Substitutions in a nanobody against a Micrococcaceae helicase associated domain-containing protein

The target, which may be a single domain of this protein: MKSVSRPSMPGGPVASAERIIAFYQEVGTLPRVTAARDSDEGELYRALKRMRILQRQGRFDPEAASLLDAGCPGWANGRAFGSDRLWQERRDQLVDWAVKNGRLPHPSAGDETERSLASLVAAYRKHALHGRHPERIKELNELIPGWAGTPEWVPQA

The starting nanobody: EVQLVESGGGVVQPGRSLRLSCAASGFPLRWFSMHWVRQAPGKGLEWIGNIDSRGNTNYNPSLKSLVTISRDDSTNTLYLQMNSLRAEDTAIYYCAREEYIRLGGRPGPIAYWGKGTLVTVSS

Backbone model:
């Protein structure tokens, strides 16, 4: 198949790399093959898959590769990626925020940090539903029972 | 792996002060409500107090004037300061961690215990 792949890397390889890094930082994992094809994550997965193919062939854009090496170390090998360390950092950020604020983050918050952490919670609720990252789900269940429940926004009292 | 190791016990004279330490490993101390509990020889467990993840402390009313709980998150260490010690304060002192992270409300069940450190208050 000719690599037609402007659609698979919208805005070019550097822009797509930046989007993948942003996803990784927000969600704590690289985009997954199980994402719905028409979802934002699915689009990022297709870009990542293409980037990995080009990298194996020695044909991937070197600027984009350097960004990914810095932002998602090990991105080129999905199995060898050191994602547990990024997960631990994101988990720590979530738990630190939650214990400081006495609640889980709410997606409708005005604060960007809270919204980012709420996106992390939402992503892991989805992972739990699809059987993804069972060790991480087990860890969250043990640390914060009920974390996967209905999101609570700040009550009016 | 959750571990709690108490230290700083020993023999001390009545009226003196003593600070106990609890080195925590396997979890960030800052996330959990932590407790101090003691057991005098031949007696049941007596709750001393707790410190929550925000630093708020609660104490057994009978011990409130004698004790202060604090922690140092950078060294992952919990402390119990005890003042004006009496012979009746002779006990094994335990630090303990709640089972889960609590995001508010009252303390939950205690699930992890240290092995204890002996404090003997004697002339």
């Amino acid at each position: 198949m000719k690599s037609v792949s402007r659609p698979s890397m919208p805005g070019g390889p550097v822009a797509s790399a930046e989007r993948i890094i942003a996803f990784y930082q927000e969600v704590g994992t690289l985009p997954r093959v199980t994402a719905a094809r028409d979802s934002d994550e699915g689009e990022l997965y297709r870009a990542l898959k293409r980037m990995r193919i080009l990298q194996r062939q020695g044909r991937f854009d070197p600027e984009a590769a350097s960004l990914l090496d810095a932002g998602c170390p090990g991105w080129a090998n999905g199995r060898a990626f050191g994602s547990d360390r990024l997960w631990q950092e994101r988990r720590d950020q979530l738990v630190d925020w939650a214990v400081k604020n006495g609640r889980l983050p709410h997606p409708s918050a005005g604060d960007e940090t809270e919204r980012s952490l709420a996106s992390l919670v939402a992503a892991y609720r989805k992972h739990a539903l699809h059987g993804r990252h069972p060790e991480r789900i087990k860890e969250l269940n043990e640390l914060i029972p009920g974390w996967a429940g209905t999101p609570e926004w700040v009550p009016q009292a | 792996e959750v571990q709690l190791v108490e230290s700083g016990g020993g023999v001390v004279q009545p009226g003196r002060s003593l600070r106990l330490s609890c080195a925590a490993s396997g979890f960030p101390l800052r996330w959990f409500s932590m407790h101090w509990v003691r057991q005098a020889p031949g007696k049941g467990l007596e709750w001393i107090g707790n410190i929550d993840s925000r630093g708020n402390t609660n104490y057994n009313p009978s011990l409130k004037s004698l004790v202060t709980i604090s922690r140092d998150d950078s060294t992952n260490t919990l402390y119990l300061q005890m003042n004006s010690l009496r012979a009746e304060d002779t006990a094994i002192y335990y630090c303990a961690r709640e089972e889960y992270i609590r995001l508010g409300g009252r303390p939950g069940p205690i699930a992890y215990w240290g092995k204890g450190t002996l404090v003997t208050v004697s002339s």

The site combines a helical stretch of the target (D92 to K100), the loop after it (G102 to L104), and a second segment (E142 to P145). Target V95, V99, L143 and I144 offer a hydrophobic surface, with acidic D96 and E142 alongside. Both chains are numbered sequentially, without an antibody numbering scheme.

All structures and binding outcomes here are computed predictions, and none has been measured. Each variant is compared with its parent, the best design up to that point.

1. I101->T, in CDR3, ranks lower than the starting design. The parent's I101 rests against target L143 and I144 and makes a main-chain hydrogen bond with L143. Threonine is smaller and more polar, so it probably suits this hydrophobic surface less well, although the variant cannot be placed reliably.

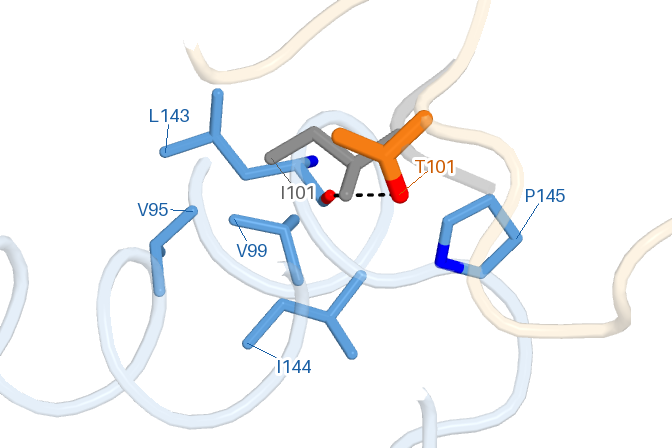
I101->T near target L143 and I144, with the old side chain gray, the new one orange and target residues blue. Dashes in these pictures mark polar contacts in a single prediction; the discussion ignores those that don't recur across predictions.

2. R54->W in CDR2 with L103->F in CDR3 comes out far behind in the prediction. Binder R54 hydrogen-bonds to the backbone of target V99 and K100, while binder L103 nestles among target A98, V99, R103, L104 and I144. Both replacements bring rigid aromatic rings, but their contacts are uncertain and this pair alone cannot separate their effects.

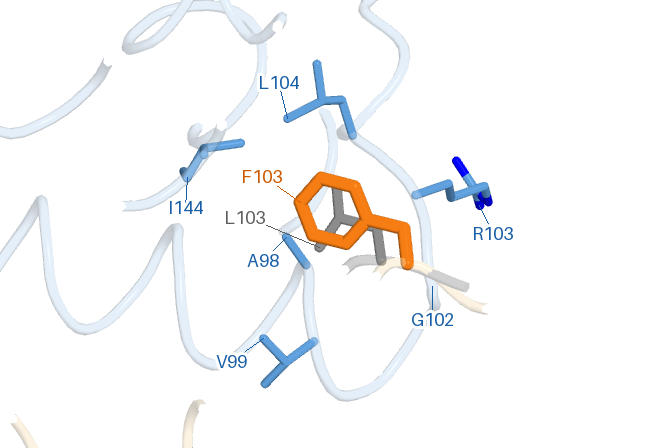
Binder L103->F beside target A98, V99, L104 and I144.

3. W31->E in CDR1 with Y100->G in CDR3 is expected to reduce affinity greatly. The parent's W31 lies against target R91, D92, V95 and L143 and hydrogen-bonds to D96; its Y100 covers target E142 and P145. No dependable pose emerges. Losing the indole and putting a negative charge near the target's aspartates is a plausible cost, though neither substitution is isolated.

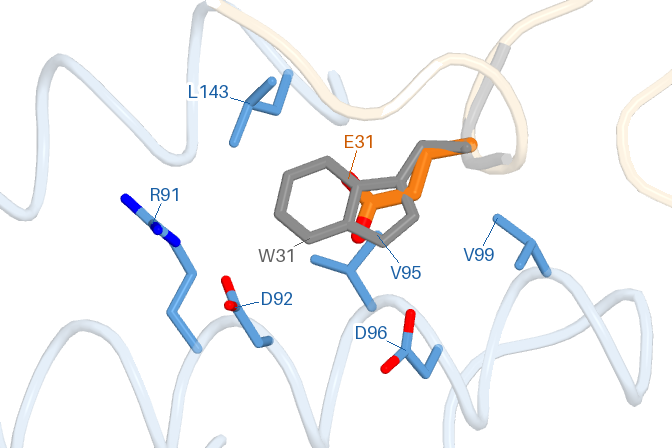
W31->E, overlaid on the parent's pose, near target D92, V95 and D96.

4. R54->L with L103->Q ranks far lower. Leucine's side chain cannot donate hydrogen bonds to the target backbone as arginine's can, and glutamine brings a polar amide to a largely nonpolar patch. Either could matter, and the modelled complex is too uncertain to decide.

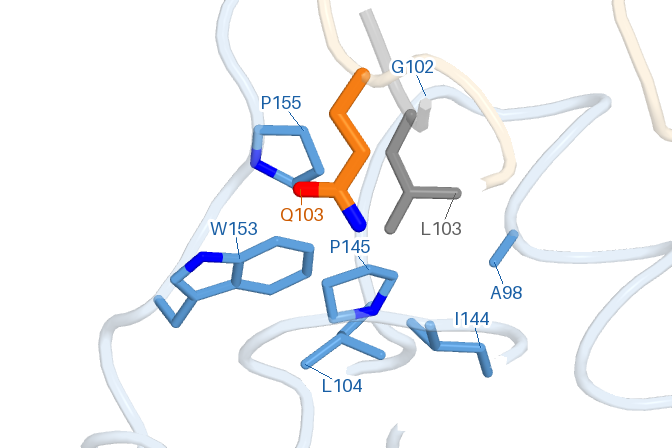
Binder L103->Q with target A98, L104 and I144.

5. Combining F32->I in CDR1 with G104->Y in CDR3 puts the design far behind in the prediction. In the parent, F32 leans on target L143 and G104 only grazes target G102. Isoleucine may not reach as far as the ring, and tyrosine may crowd or stiffen the loop, but there is no trustworthy pose to check either idea.

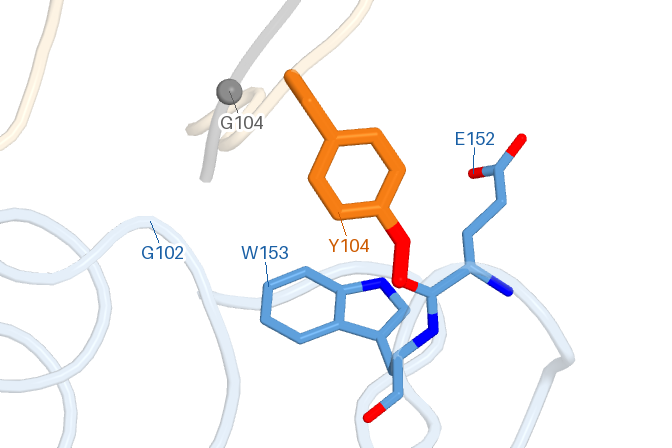
Binder G104->Y with target G102, E152 and W153.

6. R54->H with I101->G ranks far below the parent. Histidine has less reach toward the backbone of target V99 and K100, and glycine removes the side chain that meets target L143 and I144. The variant's placement is unresolved, but the result agrees with variant 1 in suggesting that binder position 101 needs hydrophobic bulk.

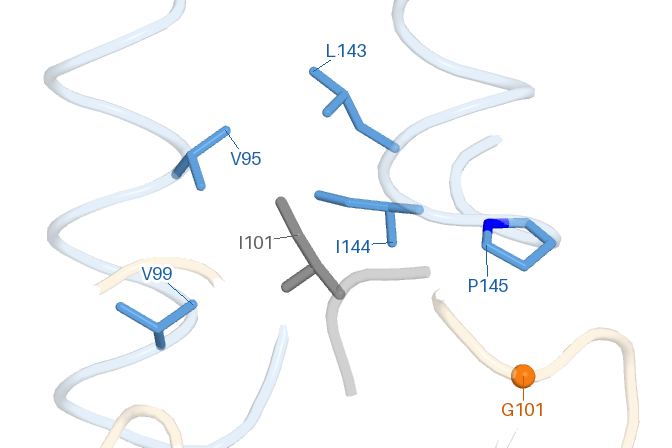
I101->G, overlaid on the parent's pose, near target L143 and I144.

7. E99->R, in CDR3, is expected to enhance affinity. Both the old and new residues only brush target E142, while binder R54 gains contact with target K100. Direct contacts explain little here; a reasonable inference is that a positive charge suits the neighbourhood of acidic E142 better than a negative one. This variant becomes the parent.

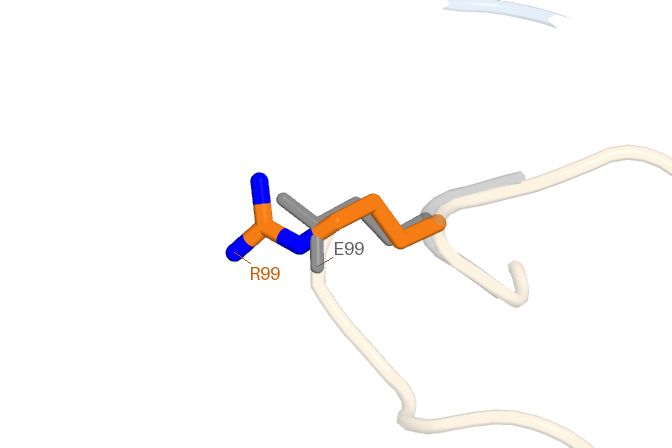
Binder E99->R, with no target residue close enough to be drawn.

8. L103->F alone ranks about level with the new parent and is not retained. Phenylalanine keeps leucine's contacts with target A98, V99, R103 and L104 and adds G102 and I144, while binder R54 loses its packing against target K100. The ring is thus tolerated without benefit. This points toward R54->W as the liability in variant 2, although the parent there differs.

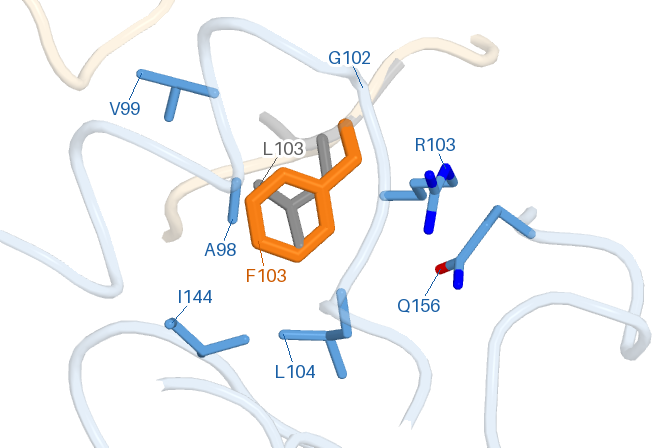
Binder L103->F among target A98, V99, G102, R103, L104 and I144.

9. P28->S in CDR1 with L103->I comes out far behind in the prediction. Neither residue at binder position 28 contacts the target steadily. Isoleucine keeps target A98 and R103 but trades V99 and L104 for G102 and I144, and binder R54 again loses its packing on target K100. Branching close to the backbone may fit poorly, or losing proline may loosen CDR1.

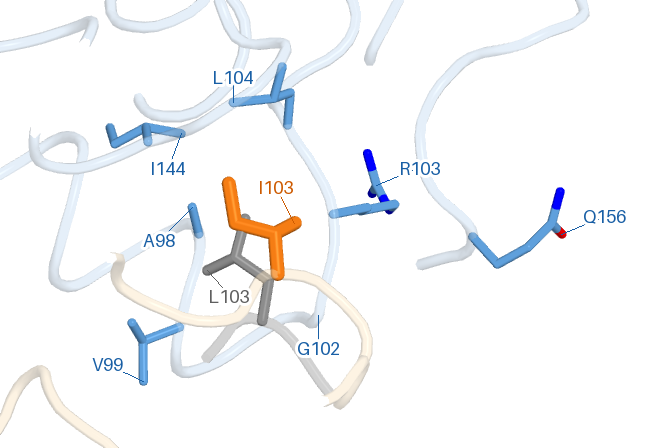
Binder L103->I near target A98, V99, R103 and L104.

10. Y100->M with L103->D is expected to reduce affinity sharply. Methionine replaces the ring lying on target E142 and P145, and aspartate puts a charge where leucine meets target A98, V99 and L104. Burying a carboxylate is generally costly, but with paired substitutions and no reliable structure, that explanation stays tentative.

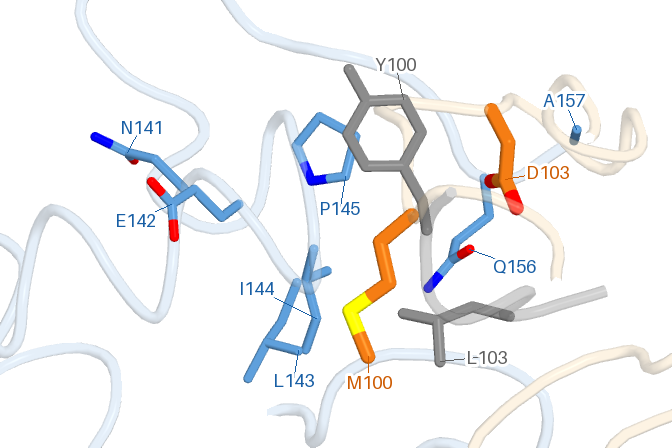
Binder Y100->M and L103->D, overlaid on the parent's pose, with target E142, I144 and P145.

11. I101->W with L103->Y ranks far lower. The parent's I101 fits against target V95, L143 and I144, with binder L103 on the adjoining patch. The new contacts cannot be assigned with confidence. Since position 103 accepts phenylalanine, the likelier difficulties are tryptophan's bulk or tyrosine's hydroxyl.

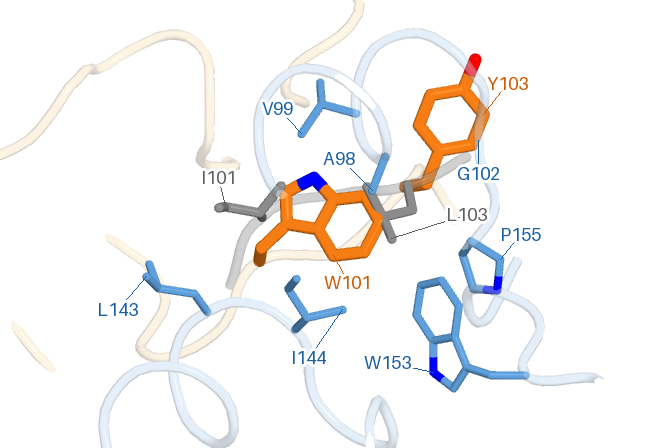
Binder I101->W and L103->Y with target A98, V99, L143 and I144.

12. W31->Y by itself falls far behind in the prediction. Tryptophan spans target D92, V95 and L143 while hydrogen-bonding to D96. Tyrosine is also aromatic and can donate a hydrogen bond, yet it yields no settled pose, suggesting that the indole's particular size and geometry matter.

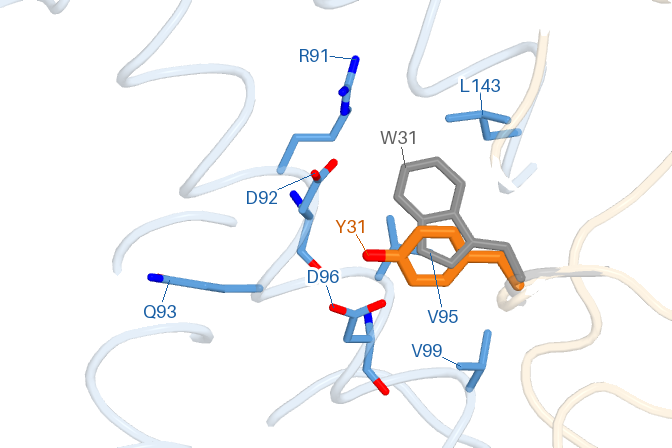
W31->Y, overlaid on the parent's pose, near target D92, V95, D96 and L143.

13. For S53->R in CDR2 with Y100->R, a large reduction in affinity is expected. Binder S53 sits at the fringe of target V99, where arginine may lack room, and the other substitution removes the ring from target E142 and P145. The resulting geometry is unclear, but added positive charge evidently does not help everywhere.

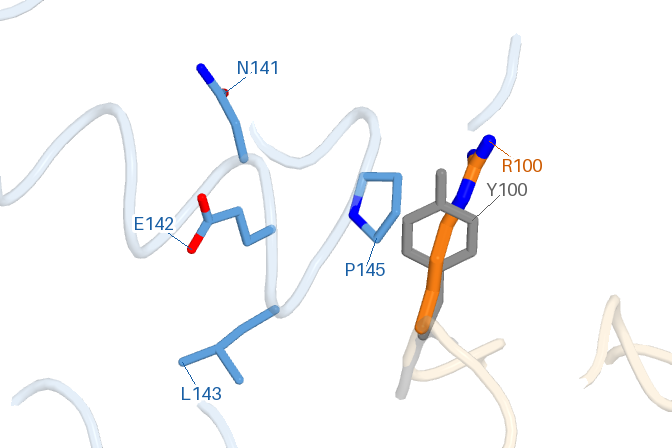
Binder Y100->R near target E142 and P145.

14. I101->V with G104->P ranks lower. Valine retains target V95 and L143, including the main-chain hydrogen bond, but no longer reaches I144. Proline settles against target G102, binder L103 shifts from target V99 to G102, and binder R54 loses its packing on target K100. The shorter side chain, the more constrained loop, or both may be responsible.

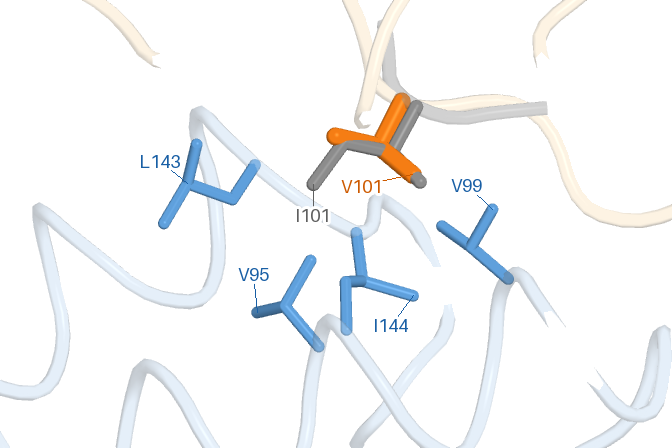
I101->V beside target V95, V99, L143 and I144.

15. Y100->G with G104->N comes out far ahead in the prediction. Glycine gives up tyrosine's close contact with target E142 and P145, while asparagine forms a backbone-to-backbone hydrogen bond with target G102. Target E142 now makes a salt bridge with binder R97 and packs against binder R99, and binder W31 reaches target V99. Some packing is lost: binder R54 with target K100, I101 with target L143, and L103 with target A98. Removing the ring may let CDR3 resettle and bring its arginines to E142, but neither substitution can take the credit alone. Y100->G also occurs in variant 3, making W31->E the likelier cause of that drop. Y100->G and G104->N both pass into the new parent.

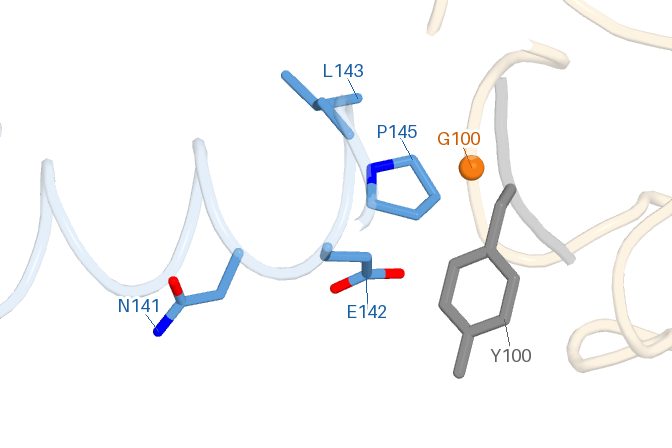
Binder Y100->G near target E142, L143 and P145.

16. W31->F with I101->V ranks far below this parent. Phenylalanine offers less surface to target D92, V95, V99 and L143 and has no side-chain donor for D96. Valine shortens a residue that now touches target V95, A98, V99 and I144. No firm pose is available, but the outcome matches the earlier sensitivity at both positions.

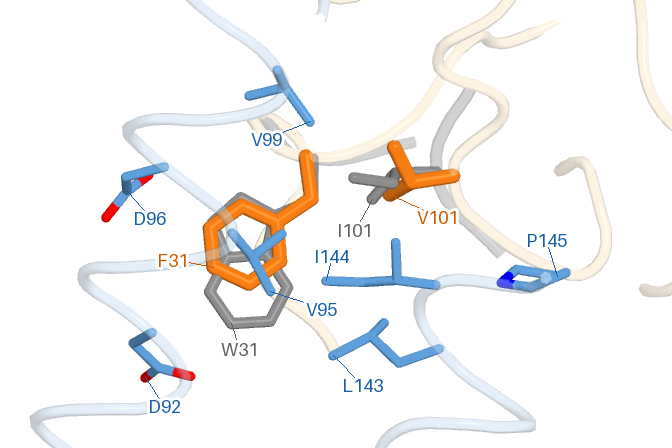
W31->F and I101->V with target V95, D96, L143 and I144.

The best design is variant 15, which carries E99->R, Y100->G and G104->N and ranks far higher than the start, with a confidently predicted interface.

Its sequence: EVQLVESGGGVVQPGRSLRLSCAASGFPLRWFSMHWVRQAPGKGLEWIGNIDSRGNTNYNPSLKSLVTISRDDSTNTLYLQMNSLRAEDTAIYYCARERGIRLNGRPGPIAYWGKGTLVTVSS

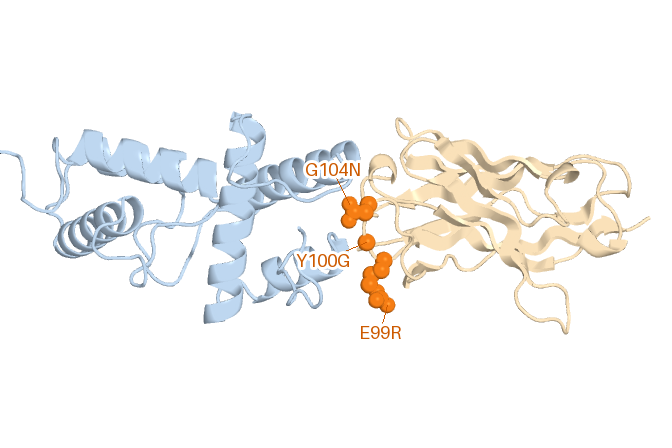
The final complex, with the target pale blue, the binder pale orange and side chains that differ from the start as orange spheres.

For this target, the predictions favor tryptophan at binder position 31 and isoleucine at 101, covering the hydrophobic surface around target V95 and V99 and hydrogen-bonding to target D96 and the L143 backbone, respectively. Binder F32 adds contact with target L143, binder R54 bonds to the backbone of target K100, and binder position 103 accepts leucine or phenylalanine. Arginines complement the acidic edges: binder R30 meets target D96, while binder R97 and R99, joined by Y112, meet target E142, although of these only position 99 is varied. Glycine at binder position 100 and asparagine at 104 are favored as a pair. The predictions argue against a smaller ring at 31, a small polar residue at 101 and an acid at 99. On the weaker evidence of paired substitutions, they also discourage replacing R54 or making position 103 polar.